The target was a DnaA N-terminal domain-containing protein from Calidifontibacillus erzurumensis: MEKTNAKKAGTCVLYSIQKGAIDSKELQQLWTKVQNHLENQLSKQSYETWVKPTELLEINHFKRETIIAVPNEFAQDWLQSRYTKIFKEALYNVTNCCFRVIFVERKEAES

The starting binder was a nanobody (VHH): EVQLVESGGGVVQPGGSLRLSCVASRIAIDELLMAWYRQTPGNQRDWLATIFYSGRKGYADSVKGRFTVSRDNAKNTVYLQMNSLRPEDTALYYCRDLKYNYWGQGTLVTVSS

The predicted pose of the binder on its target:
């Protein structure tokens, strides 16, 4: 995996968002861009099943973390095992930053 | 190993108030994404509130306006201030970390006339 560390270049575009305090509208706008990126890379079925139901709960520039809500425990397990890399790549494409991607089931609904 | 310990539960009359505490050990509370849940017998745990890294807060509709979540990093503690309590708020209350999925053991709140 030696070739991937060359992505240290560029200023993270979230600096301007962090200066202005991030709010729900800015989170939603950012997440829409990430979801649109993924929609262009996935089959319609995969996008609608795994990406469309997600919500960005938190993005932290200093921790380099994103917290993404998913609808249930099955989705959490699936996304963690299969979609972590593609979400990281989509976030990099939108923000110019490498983020850890953490999927959470915020509401512990009937699974 | 990380531990979350709730306290502050008890018996209170309808309309009363309680403040629950959740103390974290072996990890700084600002590394966690803390939430409160409650559970009645025979039911699933219900999400109540989350406090995010920024201090932004989210609440379930059933408690919005009555409950307030807060965090004190110096005391490594998250709080749930519960006001205008109702008999249906009677439950076992848990704190949970959404990031690593740690759970506390729970503290019992009973609201009875």
């Amino acid at each position: 995996m030696e070739k991937t560390n060359a992505k240290k270049a560029g200023t993270c575009v979230l600096y301007s968002i962090q200066k202005g305090a991030i709010d729900s509208k800015e989170l939603q706008q950012l997440w829409t861009k990430v979801q649109n990126h993924l929609e262009n890379q996935l089959s319609k079925q995969s996008y609608e099943t795994w990406v469309k139901p997600t919500e960005l709960l938190e993005i932290n520039h200093f921790k380099r973390e994103t917290i993404i809500a998913v609808p249930n425990e099955f989705a959490q397990d699936w996304l963690q095992s299969r979609y972590t890399k593609i979400f990281k790549e989509a976030l990099y494409n939108v923000t110019n930053c490498c983020f850890r991607v953490i999927f959470v089931e915020r509401k512990e609904a009937e699974s | 190993e990380v531990q979350l310990v709730e306290s502050g539960g008890g018996v209170v009359q309808p309309g009363g108030s309680l403040r629950l505490s959740c103390v974290a050990s072996r990890i700084a509370i600002d590394e966690l994404l803390m939430a409160w849940y409650r559970q009645t017998p025979g039911n699933q745990r219900d999400w109540l509130a989350t406090i995010f890294y920024s201090g932004r807060k989210g609440y379930a509709d059933s408690v919005k306006g009555r409950f307030t979540v807060s965090r004190d990093n110096a005391k490594n503690t998250v709080y749930l201030q519960m006001n205008s309590l109702r008999p249906e708020d009677t439950a076992l209350y848990y704190c949970r970390d959404l990031k690593y999925n740690y759970w506390g053991q729970g503290t019992l709140v009973t609201v009875s006339s």

The site lay across target strands bearing hydrophobic Leu57, Ile67, Ile102 and Val104 alongside Glu58, Asn60 and Glu65. It also took in Lys63 in a loop, Glu73, Gln76 and Asp77 in a helix, and the C-terminal stretch from Lys107 to Ser111. Residues are numbered sequentially along each chain, without an antibody scheme. All structures were modelled, so every effect on binding is a prediction, not a measurement. Each variant made replacements in the reference, the best nanobody up to that point.

The first variant changed glutamate 31 to aspartate in CDR1. The starting design had no reliable placement on the target, so the glutamate had no known partners. The result was a predicted gain, and the variant became the reference. Asp31 formed a salt bridge with target Lys63, despite lying near the like charge of target Glu65. The shorter side chain may have positioned its carboxylate better for the lysine.

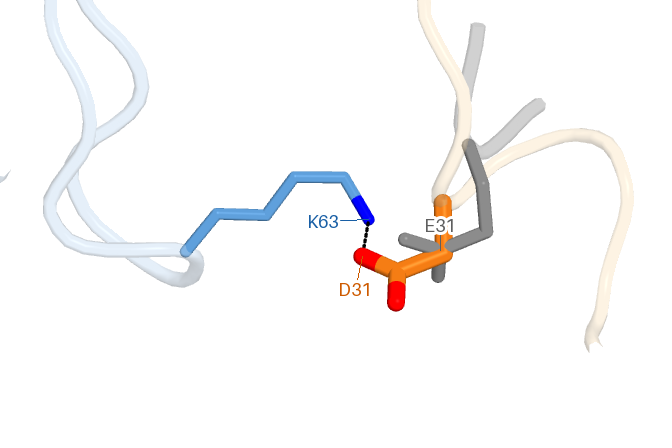
Glutamate 31 to aspartate beside target Lys63, with the old side chain gray, the new one orange and the target blue. Each close-up shows one of several predicted models, with close polar atoms joined by dashes; the description keeps to bonds found in a majority of the models.

In CDR2, arginine 56 to serine replaced a residue that only grazed target Leu57, Glu58 and Ala109. This variant was predicted to bind far worse and was dropped. The model could no longer place it with confidence. Such faint contacts hardly explain the loss, although a long, positive side chain may suit this acidic surface.

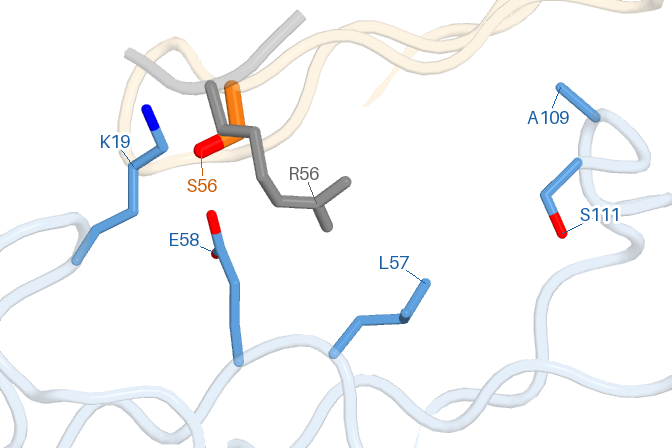
Arginine 56 to serine, with target Leu57, Glu58 and Ala109.

Lysine 99 to glutamate reversed a charge in CDR3. The lysine had paired with target Glu65 and rested against target Ile102, close to the target's positive Arg100. The modelled interaction got much weaker, and Lys99 stayed. No dependable binding position remained, probably because attraction to Glu65 had become repulsion.

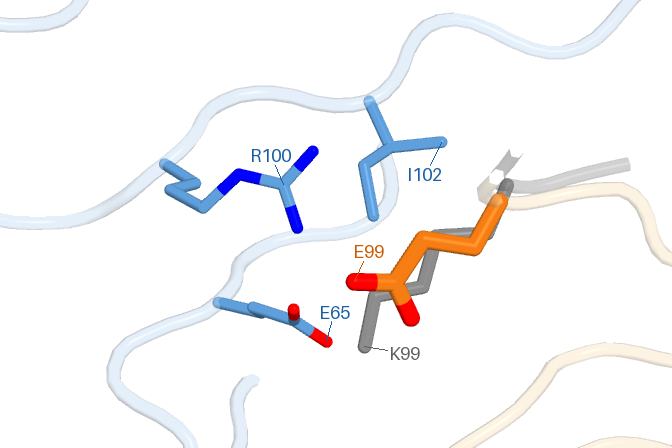
Lysine 99 to glutamate, laid onto the reference pose, with target Glu65, Arg100 and Ile102.

Tyrosine 59 to phenylalanine removed a hydroxyl from a CDR2 residue that shared a main-chain hydrogen bond with target Glu110. By the model, this nanobody was more likely to bind, and Phe59 was carried forward. Its backbone now bonded to target Ser111. Since both contacts used the binder's main chain, they do not explain the preference for phenylalanine.

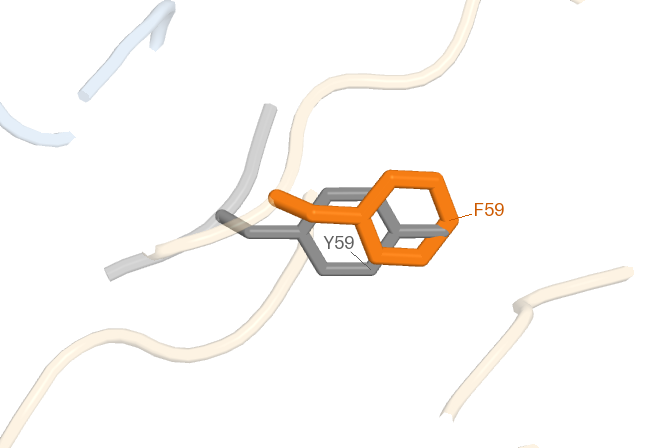
Tyrosine 59 to phenylalanine, with no target residue near enough to draw.

Lysine 57 to threonine in CDR2 came together with asparagine 101 to lysine in CDR3. Neither original residue had a persistent contact with the target. The pair was predicted to stabilize the complex, and both entered the reference. Thr57 still had no regular partner, while Lys101 brushed target Gln76, Gln80 and Phe103. A positive charge near the target's acidic helix may have helped, but the effects of the two replacements could not be separated.

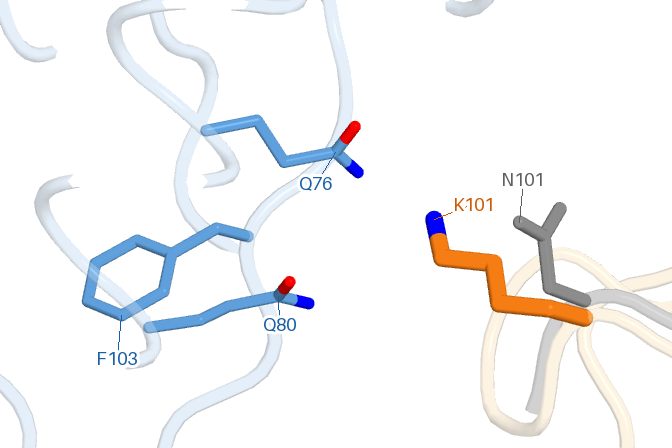
Asparagine 101 to lysine, with target Gln76, Gln80 and Phe103.

Leucine 33 to threonine altered a CDR1 side chain that lay against target Ile67. A large predicted loss followed, leaving the reference unchanged. The variant had no convincing docked position. Threonine is shorter and more polar, and probably could not cover the isoleucine as leucine had.

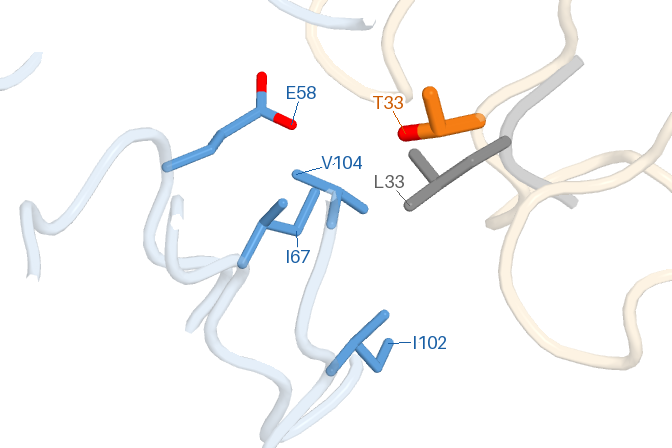
Leucine 33 to threonine, laid onto the reference pose, with target Ile67, Ile102 and Val104.

Leucine 33 to glutamine put a longer side chain at the same contact with target Ile67. Predicted binding was far worse, so leucine remained. Again the model found no reliable arrangement. With both polar replacements faring poorly, the hydrophobic character of leucine seemed to matter more than reach alone.

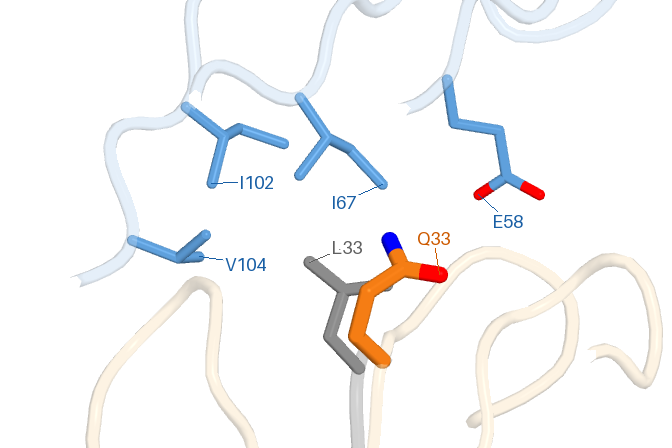
Leucine 33 to glutamine, laid onto the reference pose, with target Ile67, Ile102 and Val104.

Arginine 56 to lysine exchanged one basic residue for another where, in the current reference, the arginine hydrogen-bonded to the backbone of target Leu57. The modelled interaction was essentially unchanged, and Arg56 was kept. Lys56 only skimmed Leu57. Taken with the serine result, this suggested that charge or length counted for more than that particular bond.

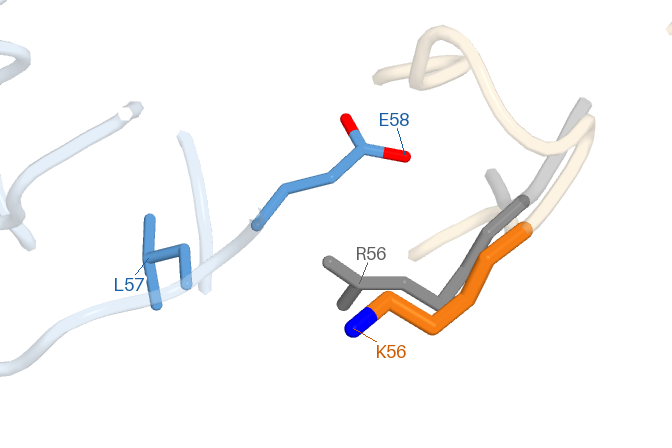
Arginine 56 to lysine, with target Leu57 and Glu58.

Phenylalanine 59 to tryptophan enlarged a residue that by now touched target Glu110 and Ser111 only lightly. The variant was predicted to bind about as well and was not adopted. Trp59 made a main-chain hydrogen bond with Glu110, while binder Lys64 lost its bond to the backbone of Ser111. The two changes may have offset each other.

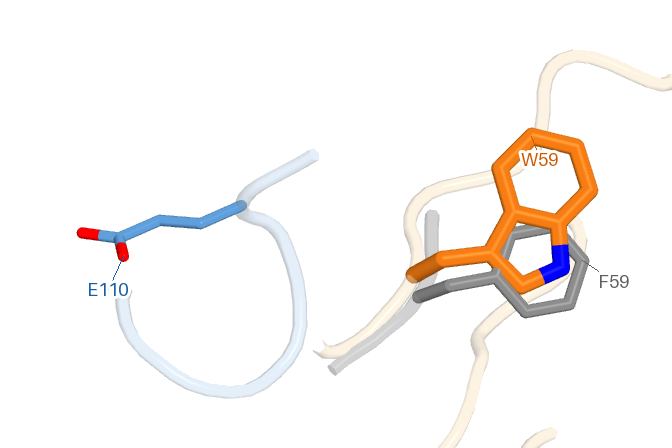
Phenylalanine 59 to tryptophan, with target Glu110.

Serine 54 to tyrosine changed a CDR2 residue that hydrogen-bonded to target Glu58 through both backbone and side chain. Neither a gain nor a loss was predicted, and Ser54 stayed. Tyr54 kept the backbone bond, hydrogen-bonded to target Asn60 and lay against target Gly20, Ala21, Glu58 and Asn60. Binder Tyr53 also reached Asn60. The wider contact perhaps only compensated for the lost side-chain bond to Glu58.

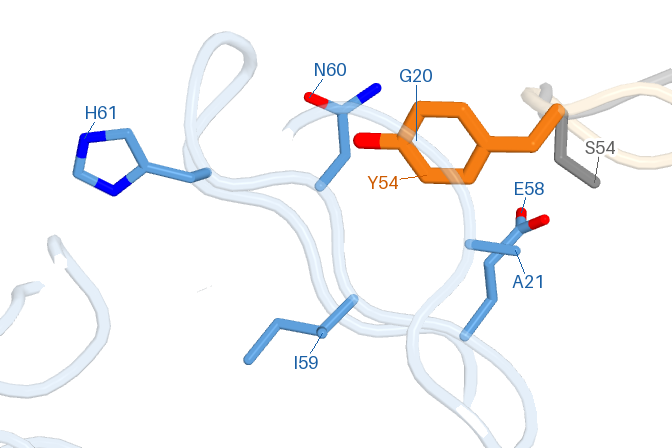
Serine 54 to tyrosine, with target Gly20, Ala21, Glu58 and Asn60.

Tyrosine 53 to phenylalanine was combined with lysine 99 to tryptophan. Tyr53, in CDR2, had nestled against target Lys63, Glu65 and Ile67, bonding to Glu65 through its hydroxyl and to target Glu58 through its backbone. Lys99 had held its salt bridge to Glu65 and its contact with target Ile102. The combination was predicted to destabilize the complex severely and was discarded. No trustworthy pose emerged. Removing both polar partners of Glu65 was a plausible cause, though neither replacement could be blamed alone.

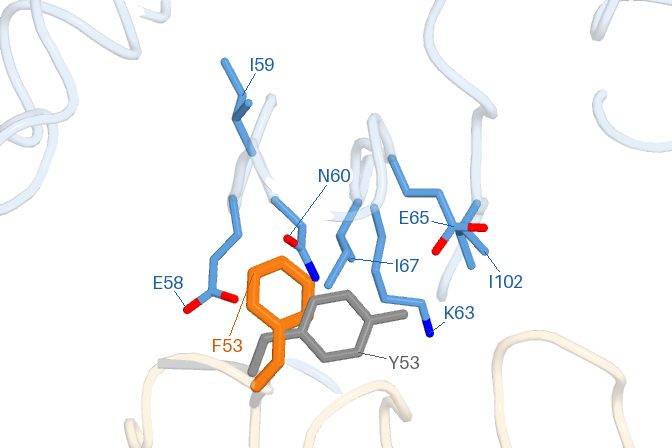
Tyrosine 53 to phenylalanine, with target Glu58, Lys63, Glu65 and Ile67.

Another variant joined phenylalanine 52 to tyrosine with tyrosine 53 to tryptophan. Phe52 had contacted target Leu57, Ile67 and Ala109, next to Tyr53 and its bonds to target Glu58 and Glu65. The model made this pair far less likely to bind, and neither was kept. Tyr52 touched Glu58 and Ile67, while Trp53 spread over target Asn60, Lys63, Glu65, Ile67 and Ile102 without the former hydrogen bonds. Broader packing apparently could not replace those bonds, although the new hydroxyl at position 52 may also have contributed.

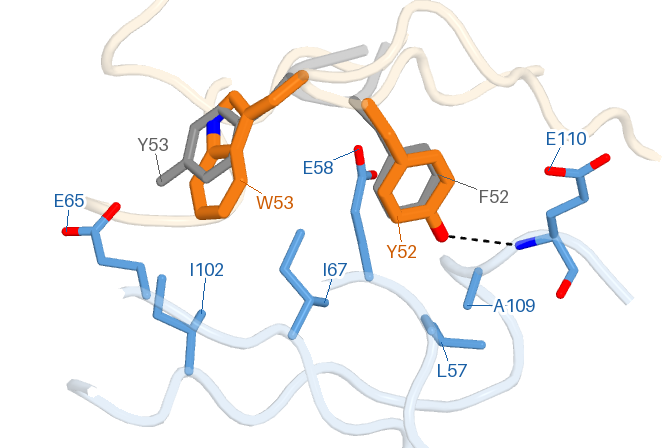
Phenylalanine 52 to tyrosine and tyrosine 53 to tryptophan, with target Leu57, Glu58, Glu65 and Ile67.

Threonine 50 to serine took a methyl group from a CDR2 residue hydrogen-bonded to the backbone of target Glu108. The modelled interaction got stronger, and Ser50 joined the reference. Serine made the same bond, so the contacts offered no clear explanation. A smaller residue may simply have fitted more easily against the target's C-terminal stretch.

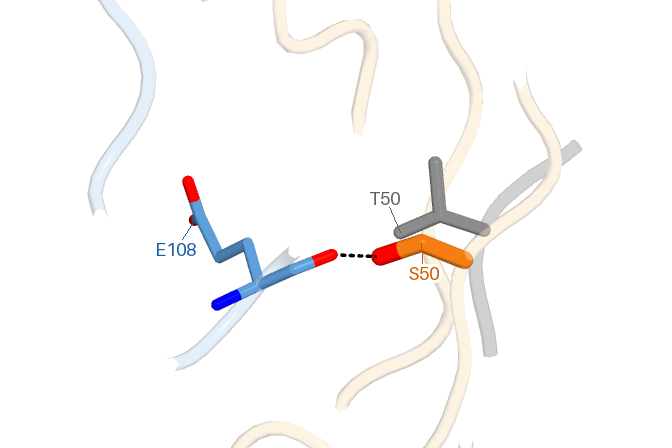
Threonine 50 to serine, with target Glu108.

Serine 50 to arginine placed a long, charged side chain at that bond to the target Glu108 backbone. The predicted loss was large, and serine was retained. Arg50 scarcely reached target Glu105 and Lys107, and the nanobody shifted. Binder Tyr53 and Arg56 gained contacts along the target strand from Leu57 to Asn60, but binder Tyr37 lost its bond to Glu108, Trp47 its packing there, and Phe52 its contact with target Ala109. Arginine was probably too bulky for this position.

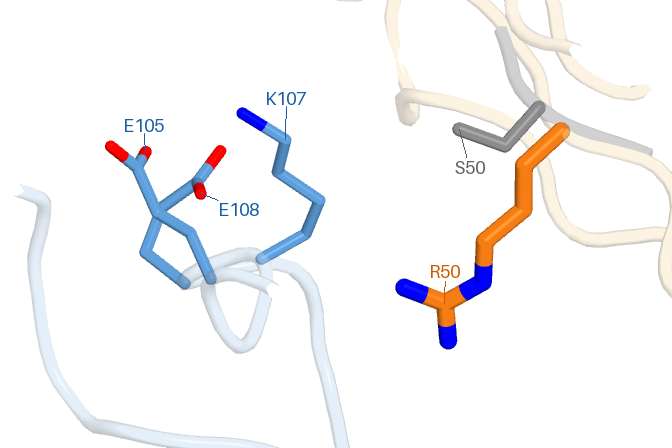
Serine 50 to arginine, with target Glu105, Lys107 and Glu108.

Leucine 98 to alanine shortened a CDR3 side chain that leaned on target Glu108. By the model, binding became much less likely, and the reference stood. The variant could not be positioned with any certainty. Leucine may have supplied needed nonpolar cover for the carbon portion of the glutamate.

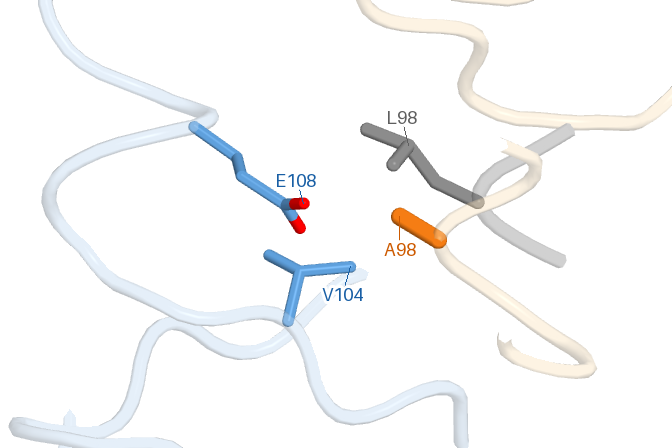
Leucine 98 to alanine, with target Val104 and Glu108.

Arginine 96 to lysine changed a CDR3 residue with no lasting target contact. This variant was predicted to bind better and became the reference. Lys96 formed a salt bridge with target Glu108, and binder Lys101 gained a hydrogen bond to target Gln76, while binder Phe59 lost a main-chain bond with target Glu110. As the charge was unchanged, the benefit probably came from how lysine presented it to Glu108.

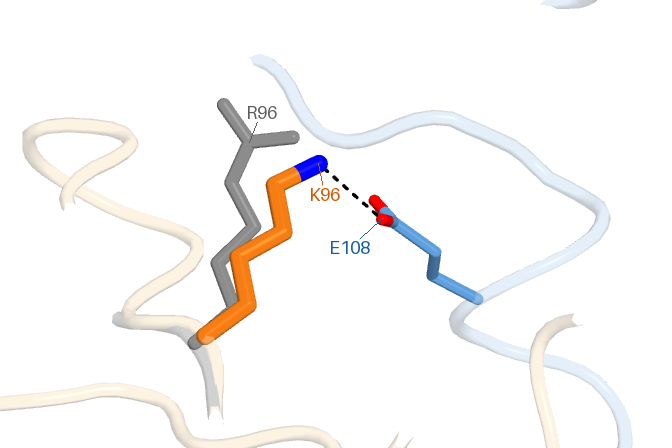
Arginine 96 to lysine, with target Glu108.

Phenylalanine 52 to leucine replaced a ring that now lay among target Leu57, Glu58, Ile67, Glu108 and Ala109. The modelled interaction weakened, so Phe52 stayed. Leu52 retained contact only with Glu58. The broad ring seemed to span the target's strands and C-terminal stretch in a way that leucine could not.

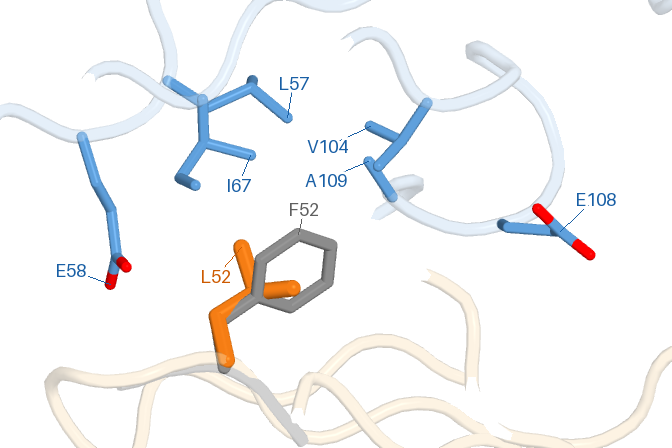
Phenylalanine 52 to leucine, with target Leu57, Glu58, Ile67, Glu108 and Ala109.

Glycine 58 to glutamate added a side chain where CDR2 just met target Glu110 and Ser111. The replacement was predicted to destabilize the complex greatly and was set aside. The new glutamate formed a salt bridge with target Arg106, but the nanobody moved. Binder Tyr37 and Ser50 lost their bonds to target Glu108, and binder Phe52 left target Ile67. New packing, of binder Tyr53 against target Glu58 and Asn60 and of binder Leu98 against target Val104, apparently did not make up for this.

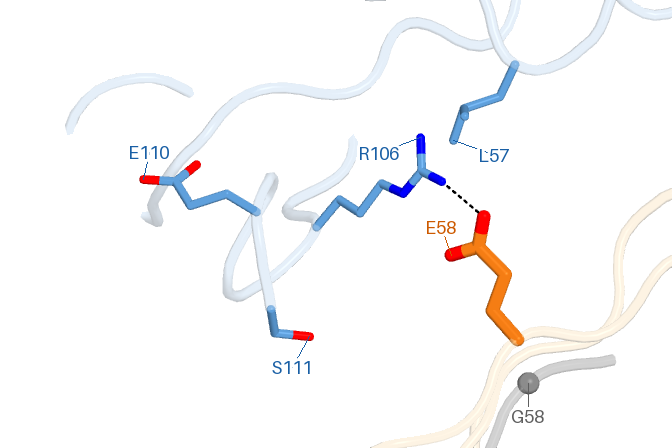
Glycine 58 to glutamate, with target Leu57, Arg106, Glu110 and Ser111.

Tyrosine 53 to lysine put a positive charge in place of the residue that bonded to target Glu58 and Glu65 and lay against target Lys63, Glu65 and Ile67. Binding was predicted to be worse, and tyrosine was kept. Lys53 formed a salt bridge with Glu65 and touched target Ile67 and Ile102, but lacked the backbone bond to Glu58. Binder Asp30 traded its backbone bond to Lys63 for a salt bridge and came near the like charge of Glu65. Charge pairing seemed an incomplete substitute for the ring and hydroxyl together.

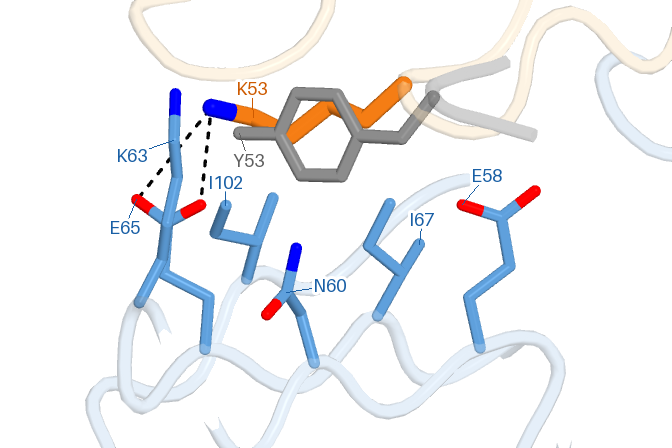
Tyrosine 53 to lysine, with target Glu58, Lys63, Glu65 and Ile67.

The best design overall carried Asp31, Ser50, Thr57, Phe59, Lys96 and Lys101, had a confidently modelled interface, and was predicted to bind far better than the start: EVQLVESGGGVVQPGGSLRLSCVASRIAIDDLLMAWYRQTPGNQRDWLASIFYSGRTGFADSVKGRFTVSRDNAKNTVYLQMNSLRPEDTALYYCKDLKYKYWGQGTLVTVSS

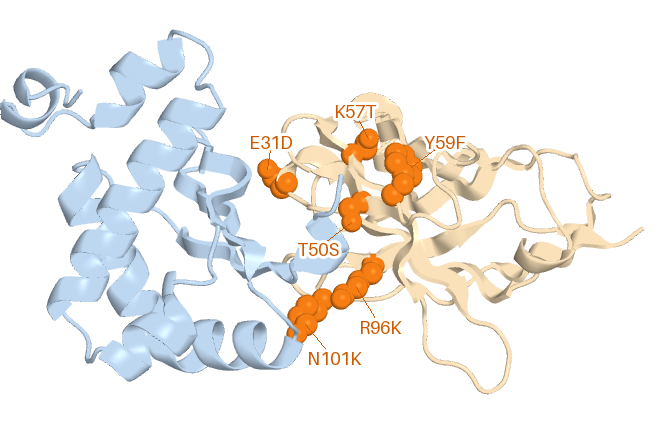
The whole final complex, with the target pale blue, the binder pale orange and the side chains that differ from the start as orange spheres.

For this target, the predictions favored hydrophobic packing around its Ile67, surrounded by well-placed charges. Binder Leu33, Phe52 and Tyr53 supplied the packing, with Tyr53 also bonding to target Glu65 and, like binder Ser54, to target Glu58. Binder Asp31 paired with target Lys63. Binder Lys96 paired with target Glu108, Lys99 with target Glu65, and Lys101, in the final model, with target Glu73 and Asp77. Target Glu108 was further held by the binder's framework residues Tyr37 and Trp47, a small hydroxyl-bearing residue at 50 and leucine at 98.

The model tolerated either arginine or lysine at binder position 56, tyrosine at 54 and tryptophan at 59. It disfavored polar residues at 33, smaller side chains at 52 and 98, serine at 56, lysine at 53 and an acid at 99. It also argued against arginine at 50 and glutamate at 58, both of which displaced the nanobody and broke its hydrogen bonds to target Glu108. New salt bridges accompanied predicted gains only when they did not cost the established packing.